The target is a secondary thiamine-phosphate synthase enzyme.

Target sequence: MVFEESFTFLTSEYNQYILVTDKIEQAVRESGIKNGMVTAISKHTTAGITTNEALECLESDIDAFLARLVPEDHPYSHARMLSDYGSTAGNPTGHLKALLTGNHAHFVVRDGMVERGGAQEVYLCEFDGPSERTLIVQVMGD

The binder is an antibody Fv, with this starting sequence: VH: QVQLVQSGAEVKKPGASVKVSCKASGYTFSLRIIHWVRQAPGQGLEWMGYILAIKGKTKYNEKFRGKATMTSDTSASTAYMELSSLRSDDTAVYYCARTITTYLGFYYWGQGTTVTVSS VL: DIVMTQSPSTLSASVGDRVTITCKASQDISDSLAWYQQKPGKAPKLLISDAKYLLSGVPSRFSGSGSGTEFTLTISSLQPDDFATYFCQQFVILPYTFGQGTKLEIK

Here is the predicted structure of the unmutated complex.
Amino acid sequence: MVFEESFTFLTSEYNQYILVTDKIEQAVRESGIKNGMVTAISKHTTAGITTNEALECLESDIDAFLARLVPEDHPYSHARMLSDYGSTAGNPTGHLKALLTGNHAHFVVRDGMVERGGAQEVYLCEFDGPSERTLIVQVMGD
Amino acid sequence: QVQLVQSGAEVKKPGASVKVSCKASGYTFSLRIIHWVRQAPGQGLEWMGYILAIKGKTKYNEKFRGKATMTSDTSASTAYMELSSLRSDDTAVYYCARTITTYLGFYYWGQGTTVTVSS
Amino acid sequence: DIVMTQSPSTLSASVGDRVTITCKASQDISDSLAWYQQKPGKAPKLLISDAKYLLSGVPSRFSGSGSGTEFTLTISSLQPDDFATYFCQQFVILPYTFGQGTKLEIK
Repeated sequence: MVFEESFTFLTSEYNQYILVTDKIEQAVRESGIKNGMVTAISKHTTAGITTNEALECLESDIDAFLARLVPEDHPYSHARMLSDYGSTAGNPTGHLKALLTGNHAHFVVRDGMVERGGAQEVYLCEFDGPSERTLIVQVMGD
Repeated sequence: QVQLVQSGAEVKKPGASVKVSCKASGYTFSLRIIHWVRQAPGQGLEWMGYILAIKGKTKYNEKFRGKATMTSDTSASTAYMELSSLRSDDTAVYYCARTITTYLGFYYWGQGTTVTVSS
Repeated sequence: DIVMTQSPSTLSASVGDRVTITCKASQDISDSLAWYQQKPGKAPKLLISDAKYLLSGVPSRFSGSGSGTEFTLTISSLQPDDFATYFCQQFVILPYTFGQGTKLEIK
């Protein structure tokens, strides 16, 4: 059995970290699947999906860490191609940050529940906002 | 500490223009979005648009396209909103506002700039 | 555009009362709703994010609930500082839109 649900978000910042754990849990409940797997996937090259602890101070540290690894003030090759690809192609830092976080999260579904640690939350990460972002949640199992 | 400090009140005649400033401090100005929100006397709040300085990206509520022009000066950490061809129904308090990554909604607000258009 | 409709437009209440303000969205906005408090001559203050999450420093007598198209702001026991105008706002589709406001007055 396969159940799928999409969620749309309008992000409100250049970089933003949106908690989406409740959407994943909602999809598992709605699926009626008791045992299997759930996958959360981004459809975007400048948005990521990752897991971490949901603390404001840690979000700030993550933002600063990614900014240090992928500084805005660097002559990226992708930025030189801006005239060929339009405005969205001029966003190399968003692409590289999304590469670093990845675009998916996976969990075991057990007894109709998402099997996760108590501090384990899921983020949809915006790296080139504001933008409309789509999260796909697919549940597979018996 | 994040602060948004706006320019002072303005009184204008119909047909004139006005430029409201919003000076930001306590964060990297070019990397965060500044929104503009207006409130006519005794009325609710209306979102007017935003600017993201680093990308030169603006977005306008269609109601205010052609009326409002949003610009910025990164070296001064200041956002601007110019209102053209003023009419009496442009009389309002104009706010700049900012979100934060932790919460949806406008967490930081300027003190507001009253623009009065009178004949 | 998403129309946000608040009720009531004006509410008279006494200190200690429990009050409820309702906000209806013209289409499903999931939980992407904010509540603001505004006092005369002041900028709005964000109270509640994502329909139900109180911001740091907001008194626990404030609570938010709802999802989809109907939302409520509840003040469990009114204090003198709570007499103000309250606005809801959707954050799901541009243009962002606010409710028309609910003025909470002392009885």

The site centres on target residues L10 to I18, a loop and its flanking strands, with P130, E72 and the helix residues D22, K23, E59 and D63 nearby. Binder residues are marked heavy or light, and unmarked residues are the target's. Numbering is sequential along each chain, not by an antibody scheme. All structures and binding outcomes here are computed, and none has been tested by experiment.

## Step 1: heavy I33→V

What is the expected affinity change for heavy I33→V?

Prediction: An increase. In CDR-H1, both isoleucine and valine rest against E13 and P130 and hydrogen-bond to E13 through their backbone. The unchanged contacts do not explain the gain. The mutation joins the parent sequence, the best design so far, on which each step builds.

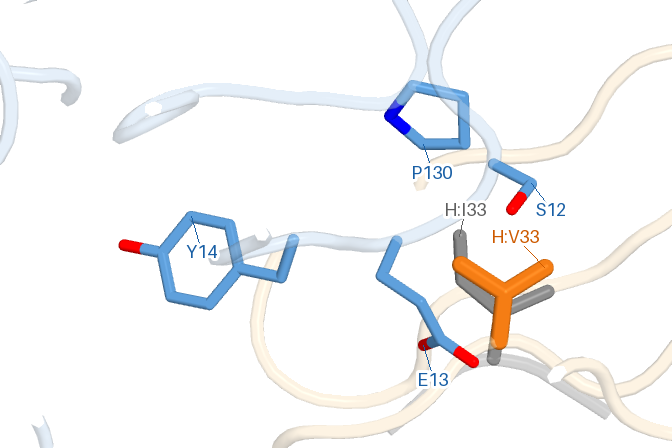
Heavy I33→V, with the old side chain gray, the new one orange, and target S12, E13, Y14 and P130 blue. Each close-up shows one of several predicted models, with close polar atoms joined by dashes; some don't hold up in repeat predictions, and the text doesn't count them.

## Step 2: heavy T101→L

Would heavy T101→L give a better binder than the parent sequence?

Prediction: Yes, a better binder. This CDR-H3 threonine only grazes the target. Leucine packs against Y17, E59 and D63, and its backbone hydrogen-bonds to that of Y17. Heavy H35 and heavy Y103 gain hydrogen bonds to S12 and Q16 respectively, and heavy T102 meets Y17. The larger nonpolar side chain may seat the whole loop better. It is carried forward.

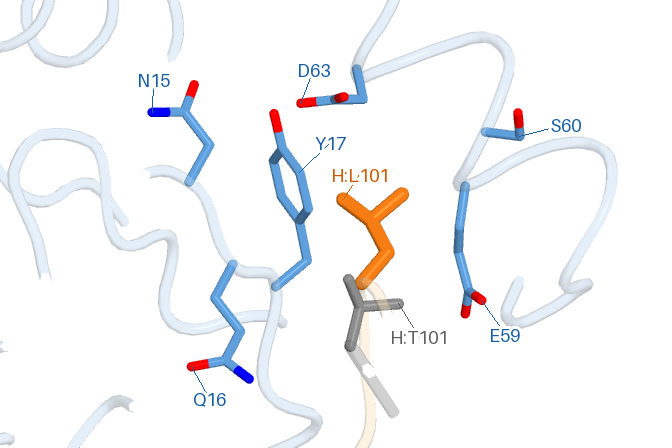
Heavy T101→L beside target Q16, Y17, E59 and D63.

## Step 3: light D31→N

Is light D31→N bad news for binding?

Prediction: No, neither good nor bad. The CDR-L1 aspartate forms a salt bridge with K23. Neutral asparagine hydrogen-bonds to D22 and K23, and light S30 adds a bond to K23, apparently an even trade. The parent sequence stays.

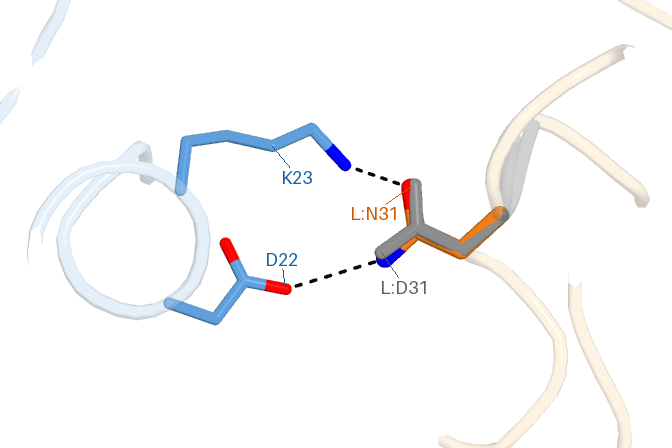
Light D31→N with target D22 and K23.

## Step 4: heavy L31→T

Is heavy L31→T expected to increase affinity?

Prediction: No; no change is expected. Leucine in CDR-H1 lies against Y14 and E72, which the shorter threonine hardly reaches. This packing seems to contribute little. Leucine is retained.

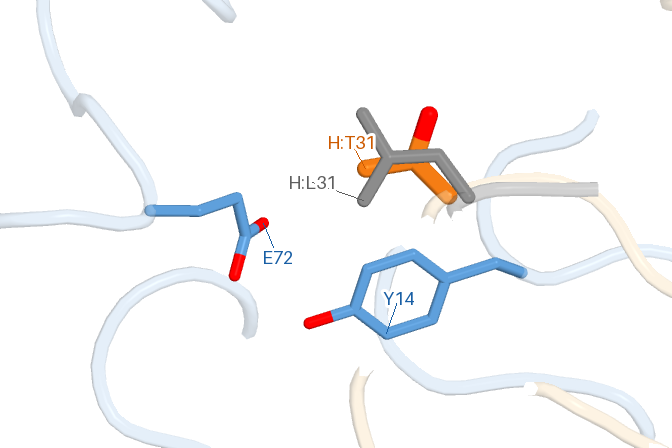
Heavy L31→T near target Y14 and E72.

## Step 5: heavy L104→R

Consider heavy L104→R. Does it raise, lower or preserve binding?

Prediction: Raises it. Leucine in CDR-H3 packs against I18. Arginine keeps that contact and adds a hydrogen bond to the L10 backbone. Its long stem and polar tip probably suit a spot offering both a nonpolar side chain and accessible backbone. It enters the parent sequence.

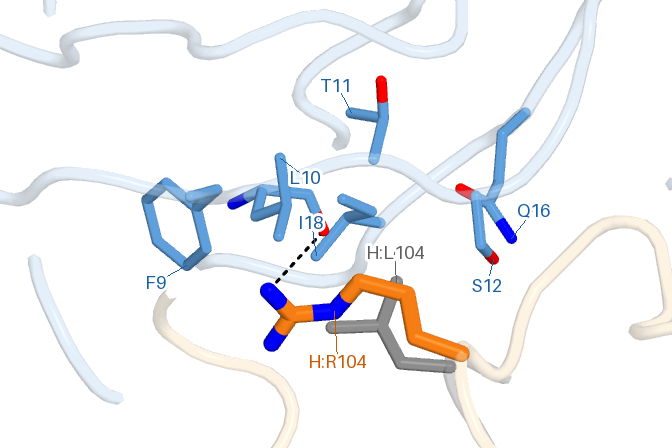
Heavy L104→R among target L10, S12, Q16 and I18.

## Step 6: heavy T102→S

What affinity change is expected from heavy T102→S?

Prediction: None to speak of. The CDR-H3 threonine sits against Y17 and E59. Serine, a methyl group smaller, gives up that packing for a hydrogen bond to E59, which may compensate. Threonine stays.

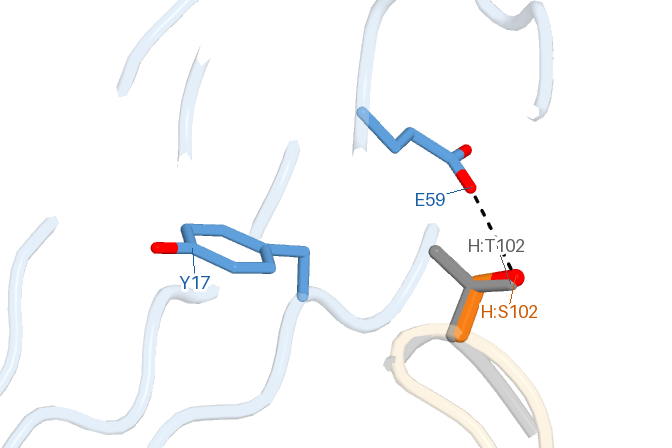
Heavy T102→S with target Y17 and E59.

## Step 7: light D31→R

Would ordering light D31→R give a better binder?

Prediction: No, a worse binder. Aspartate pairs with K23 while lying near the negative D22. Arginine pairs with D22 instead, but brings positive charge close to K23 and R29, and heavy R104 loses its bond to L10. Either effect could outweigh the new salt bridge. The mutation is dropped.

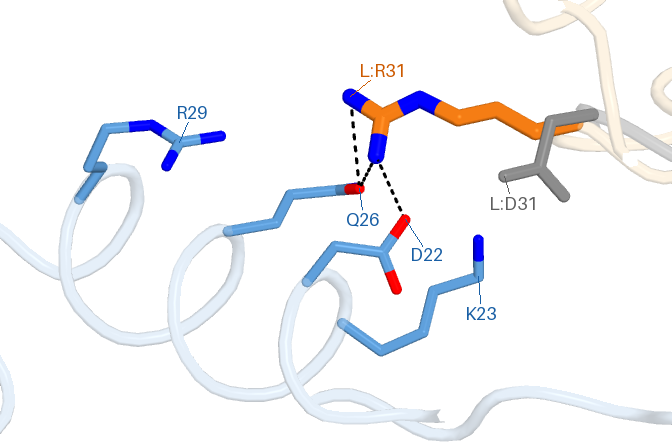
Light D31→R beside target D22, K23, Q26 and R29.

## Step 8: light I93→D

Does light I93→D spell trouble for binding?

Prediction: No, it neither helps nor hurts. Either side chain at this CDR-L3 position merely brushes L10, so the added charge probably has little to act on. The parent sequence is unchanged.

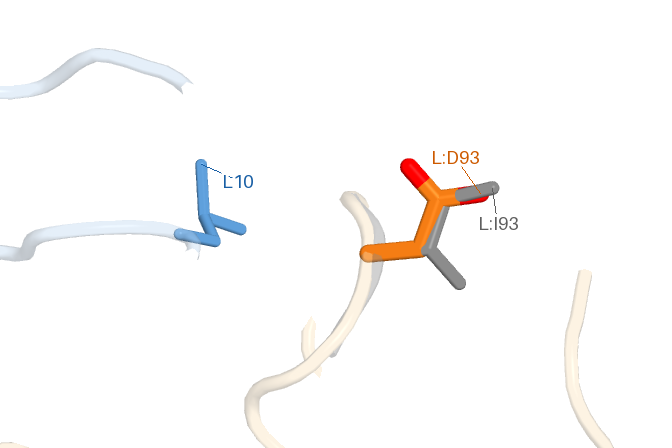
Light I93→D near target L10.

## Step 9: heavy T99→Q

Should we expect higher affinity from heavy T99→Q?

Prediction: No; a decrease is expected. In the parent sequence, this CDR-H3 threonine packs against S12 and hydrogen-bonds to it. Glutamine bonds to S12 and Q16, and heavy T102 gains a bond to E59. However, heavy I100 loses its backbone bond to Q16, and heavy R104 its bond to L10. The longer side chain may disturb the loop's fit. Threonine remains.

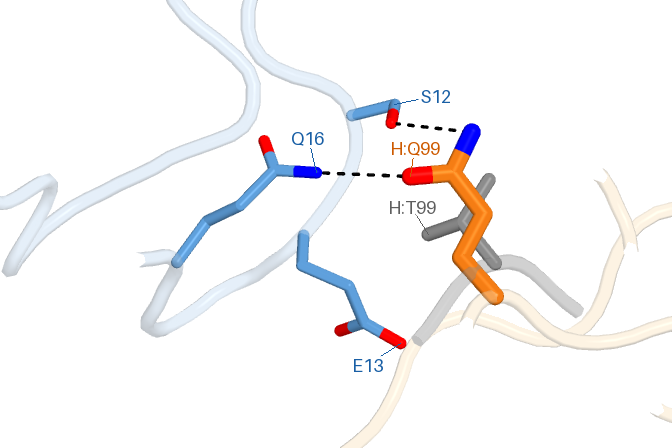
Heavy T99→Q with target S12, E13 and Q16.

## Step 10: light Y53→I

Take light Y53→I. Does it raise, lower or preserve binding?

Prediction: Preserves it. The CDR-L2 tyrosine hydrogen-bonds to D22, while isoleucine makes no lasting contact with the target. That bond appears dispensable. The parent sequence keeps tyrosine.

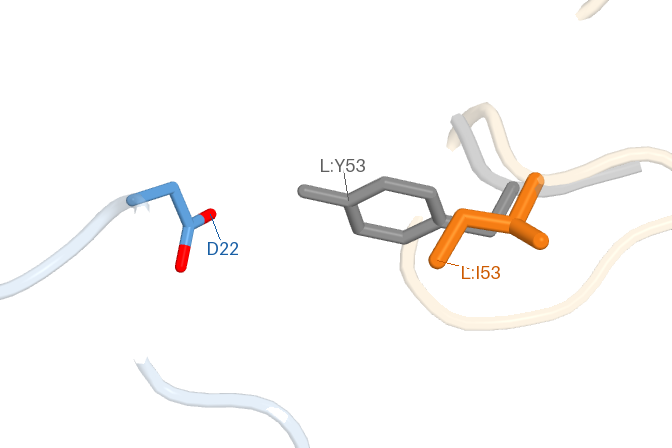
Light Y53→I near target D22.

## Step 11: heavy Y50→F

How is affinity expected to change with heavy Y50→F?

Prediction: Hardly at all. Both rings at this CDR-H2 position lie against P130, a common pairing of aromatic and proline, so the hydroxyl seems unnecessary. A new salt bridge between light K52 and D22 brings no net gain. Tyrosine stays.

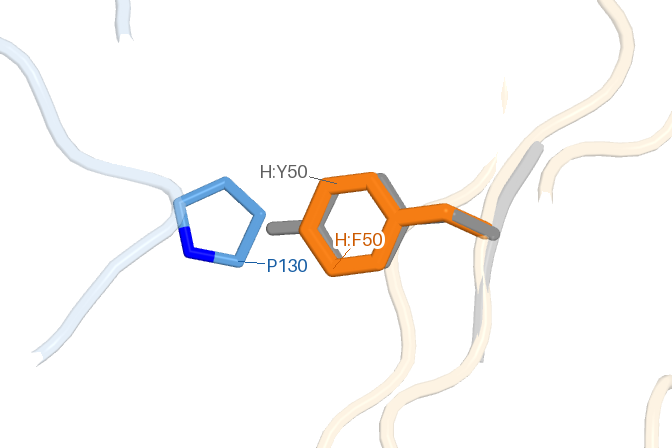
Heavy Y50→F beside target P130.

## Step 12: heavy L52→D

Would heavy L52→D make a better binder than the parent sequence?

Prediction: No, a far worse binder. Leucine in CDR-H2 packs against Y14, whereas aspartate only skims G129. The binder shifts on the target: heavy L31 loses its packing with Y14 and E72, and heavy V33 its backbone bond to E13. A short, charged group is probably a poor partner for the Y14 ring, and the leucine may anchor its surroundings. It is retained.

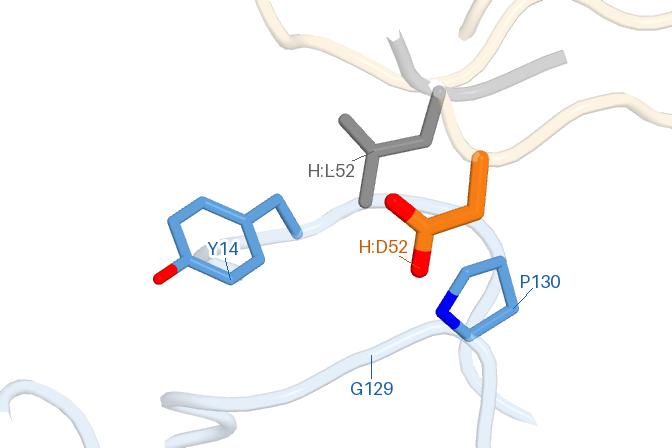
Heavy L52→D with target Y14, G129 and P130.

## Step 13: heavy L31→Y

Is heavy L31→Y bad news for binding?

Prediction: No, nor is it good news. Tyrosine keeps leucine's packing with E72 but not with Y14. As with threonine, the position seems tolerant of a change in size. The parent sequence stands.

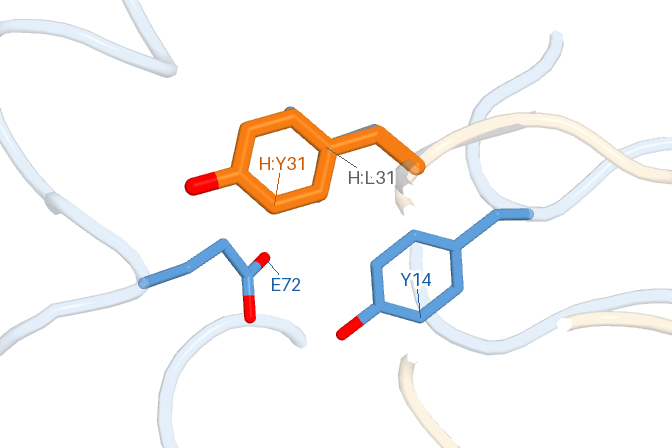
Heavy L31→Y beside target Y14 and E72.

## Step 14: heavy I100→G

Is heavy I100→G expected to increase affinity?

Prediction: Yes, an increase is expected. This CDR-H3 residue hydrogen-bonds to Q16 through its backbone before and after, so the contacts give no explanation. Glycine may let the loop adopt a less strained shape. It joins the parent sequence.

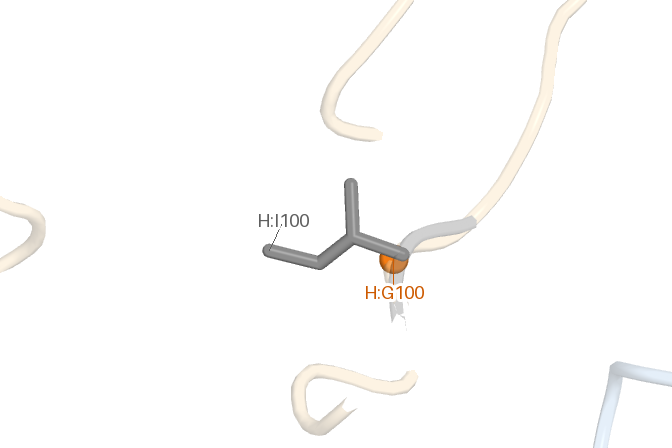
Heavy I100→G, with no target residue near enough to be drawn.

## Step 15: heavy L101→H

Consider heavy L101→H. Is binding raised, lowered or preserved?

Prediction: Lowered. Histidine keeps the backbone bond to Y17 and the contact with D63, but loses leucine's packing against Y17 and E59. Heavy H35 also loses its bond to the S12 backbone. A flat, polar ring seems to fill this space less well. Leucine stays.

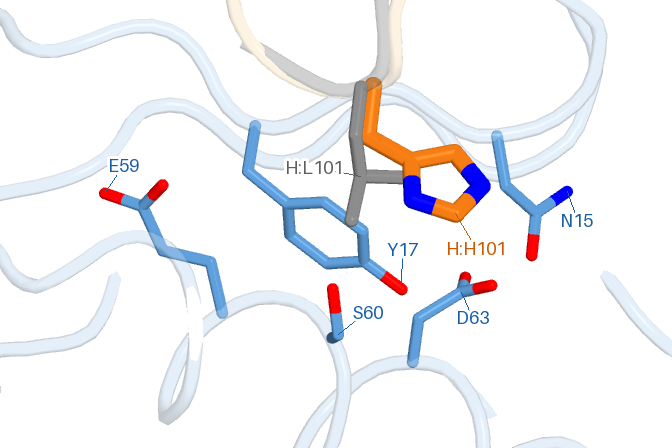
Heavy L101→H among target Y17, E59, S60 and D63.

## The resulting design

The best design carries heavy I33→V + heavy I100→G + heavy T101→L + heavy L104→R. It is predicted to bind far better than the start, and its interface is modelled with confidence.

Final sequence: VH: QVQLVQSGAEVKKPGASVKVSCKASGYTFSLRVIHWVRQAPGQGLEWMGYILAIKGKTKYNEKFRGKATMTSDTSASTAYMELSSLRSDDTAVYYCARTGLTYRGFYYWGQGTTVTVSS VL: DIVMTQSPSTLSASVGDRVTITCKASQDISDSLAWYQQKPGKAPKLLISDAKYLLSGVPSRFSGSGSGTEFTLTISSLQPDDFATYFCQQFVILPYTFGQGTKLEIK

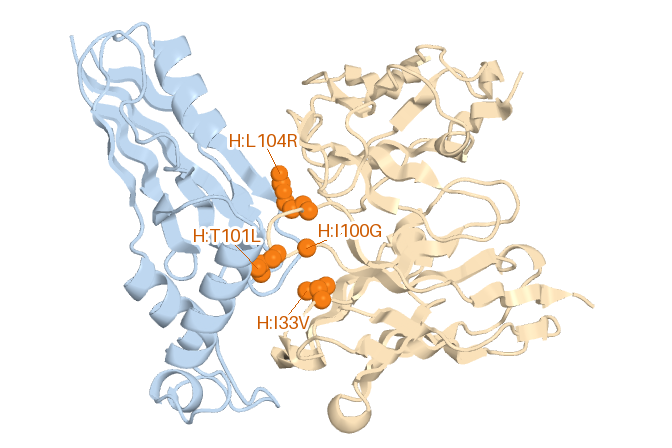
The whole final complex, target pale blue and binder pale orange, with side chains that differ from the start as orange spheres.

## What this target wants

The predictions favor an interface carried mainly by the heavy chain, with CDR-H3 laying its backbone along Q16 and Y17. In that loop they prefer compact threonine to glutamine at heavy 99, glycine to isoleucine at heavy 100, and nonpolar leucine to threonine or histidine at heavy 101. At heavy 104 they favor arginine, which reaches both I18 and the L10 backbone.

Around the target loop, they favor a hydrophobic leucine at heavy 52 against Y14 and the smaller valine at heavy 33 against E13 and P130. Either aromatic ring tried serves at heavy 50. Heavy 31, heavy 102, light 53 and light 93 tolerate the mutations tried, and light 31 accepts aspartate or asparagine. The predictions argue against arginine at light 31, near K23 and R29, and most strongly against aspartate at heavy 52, which gives up that position's packing with Y14.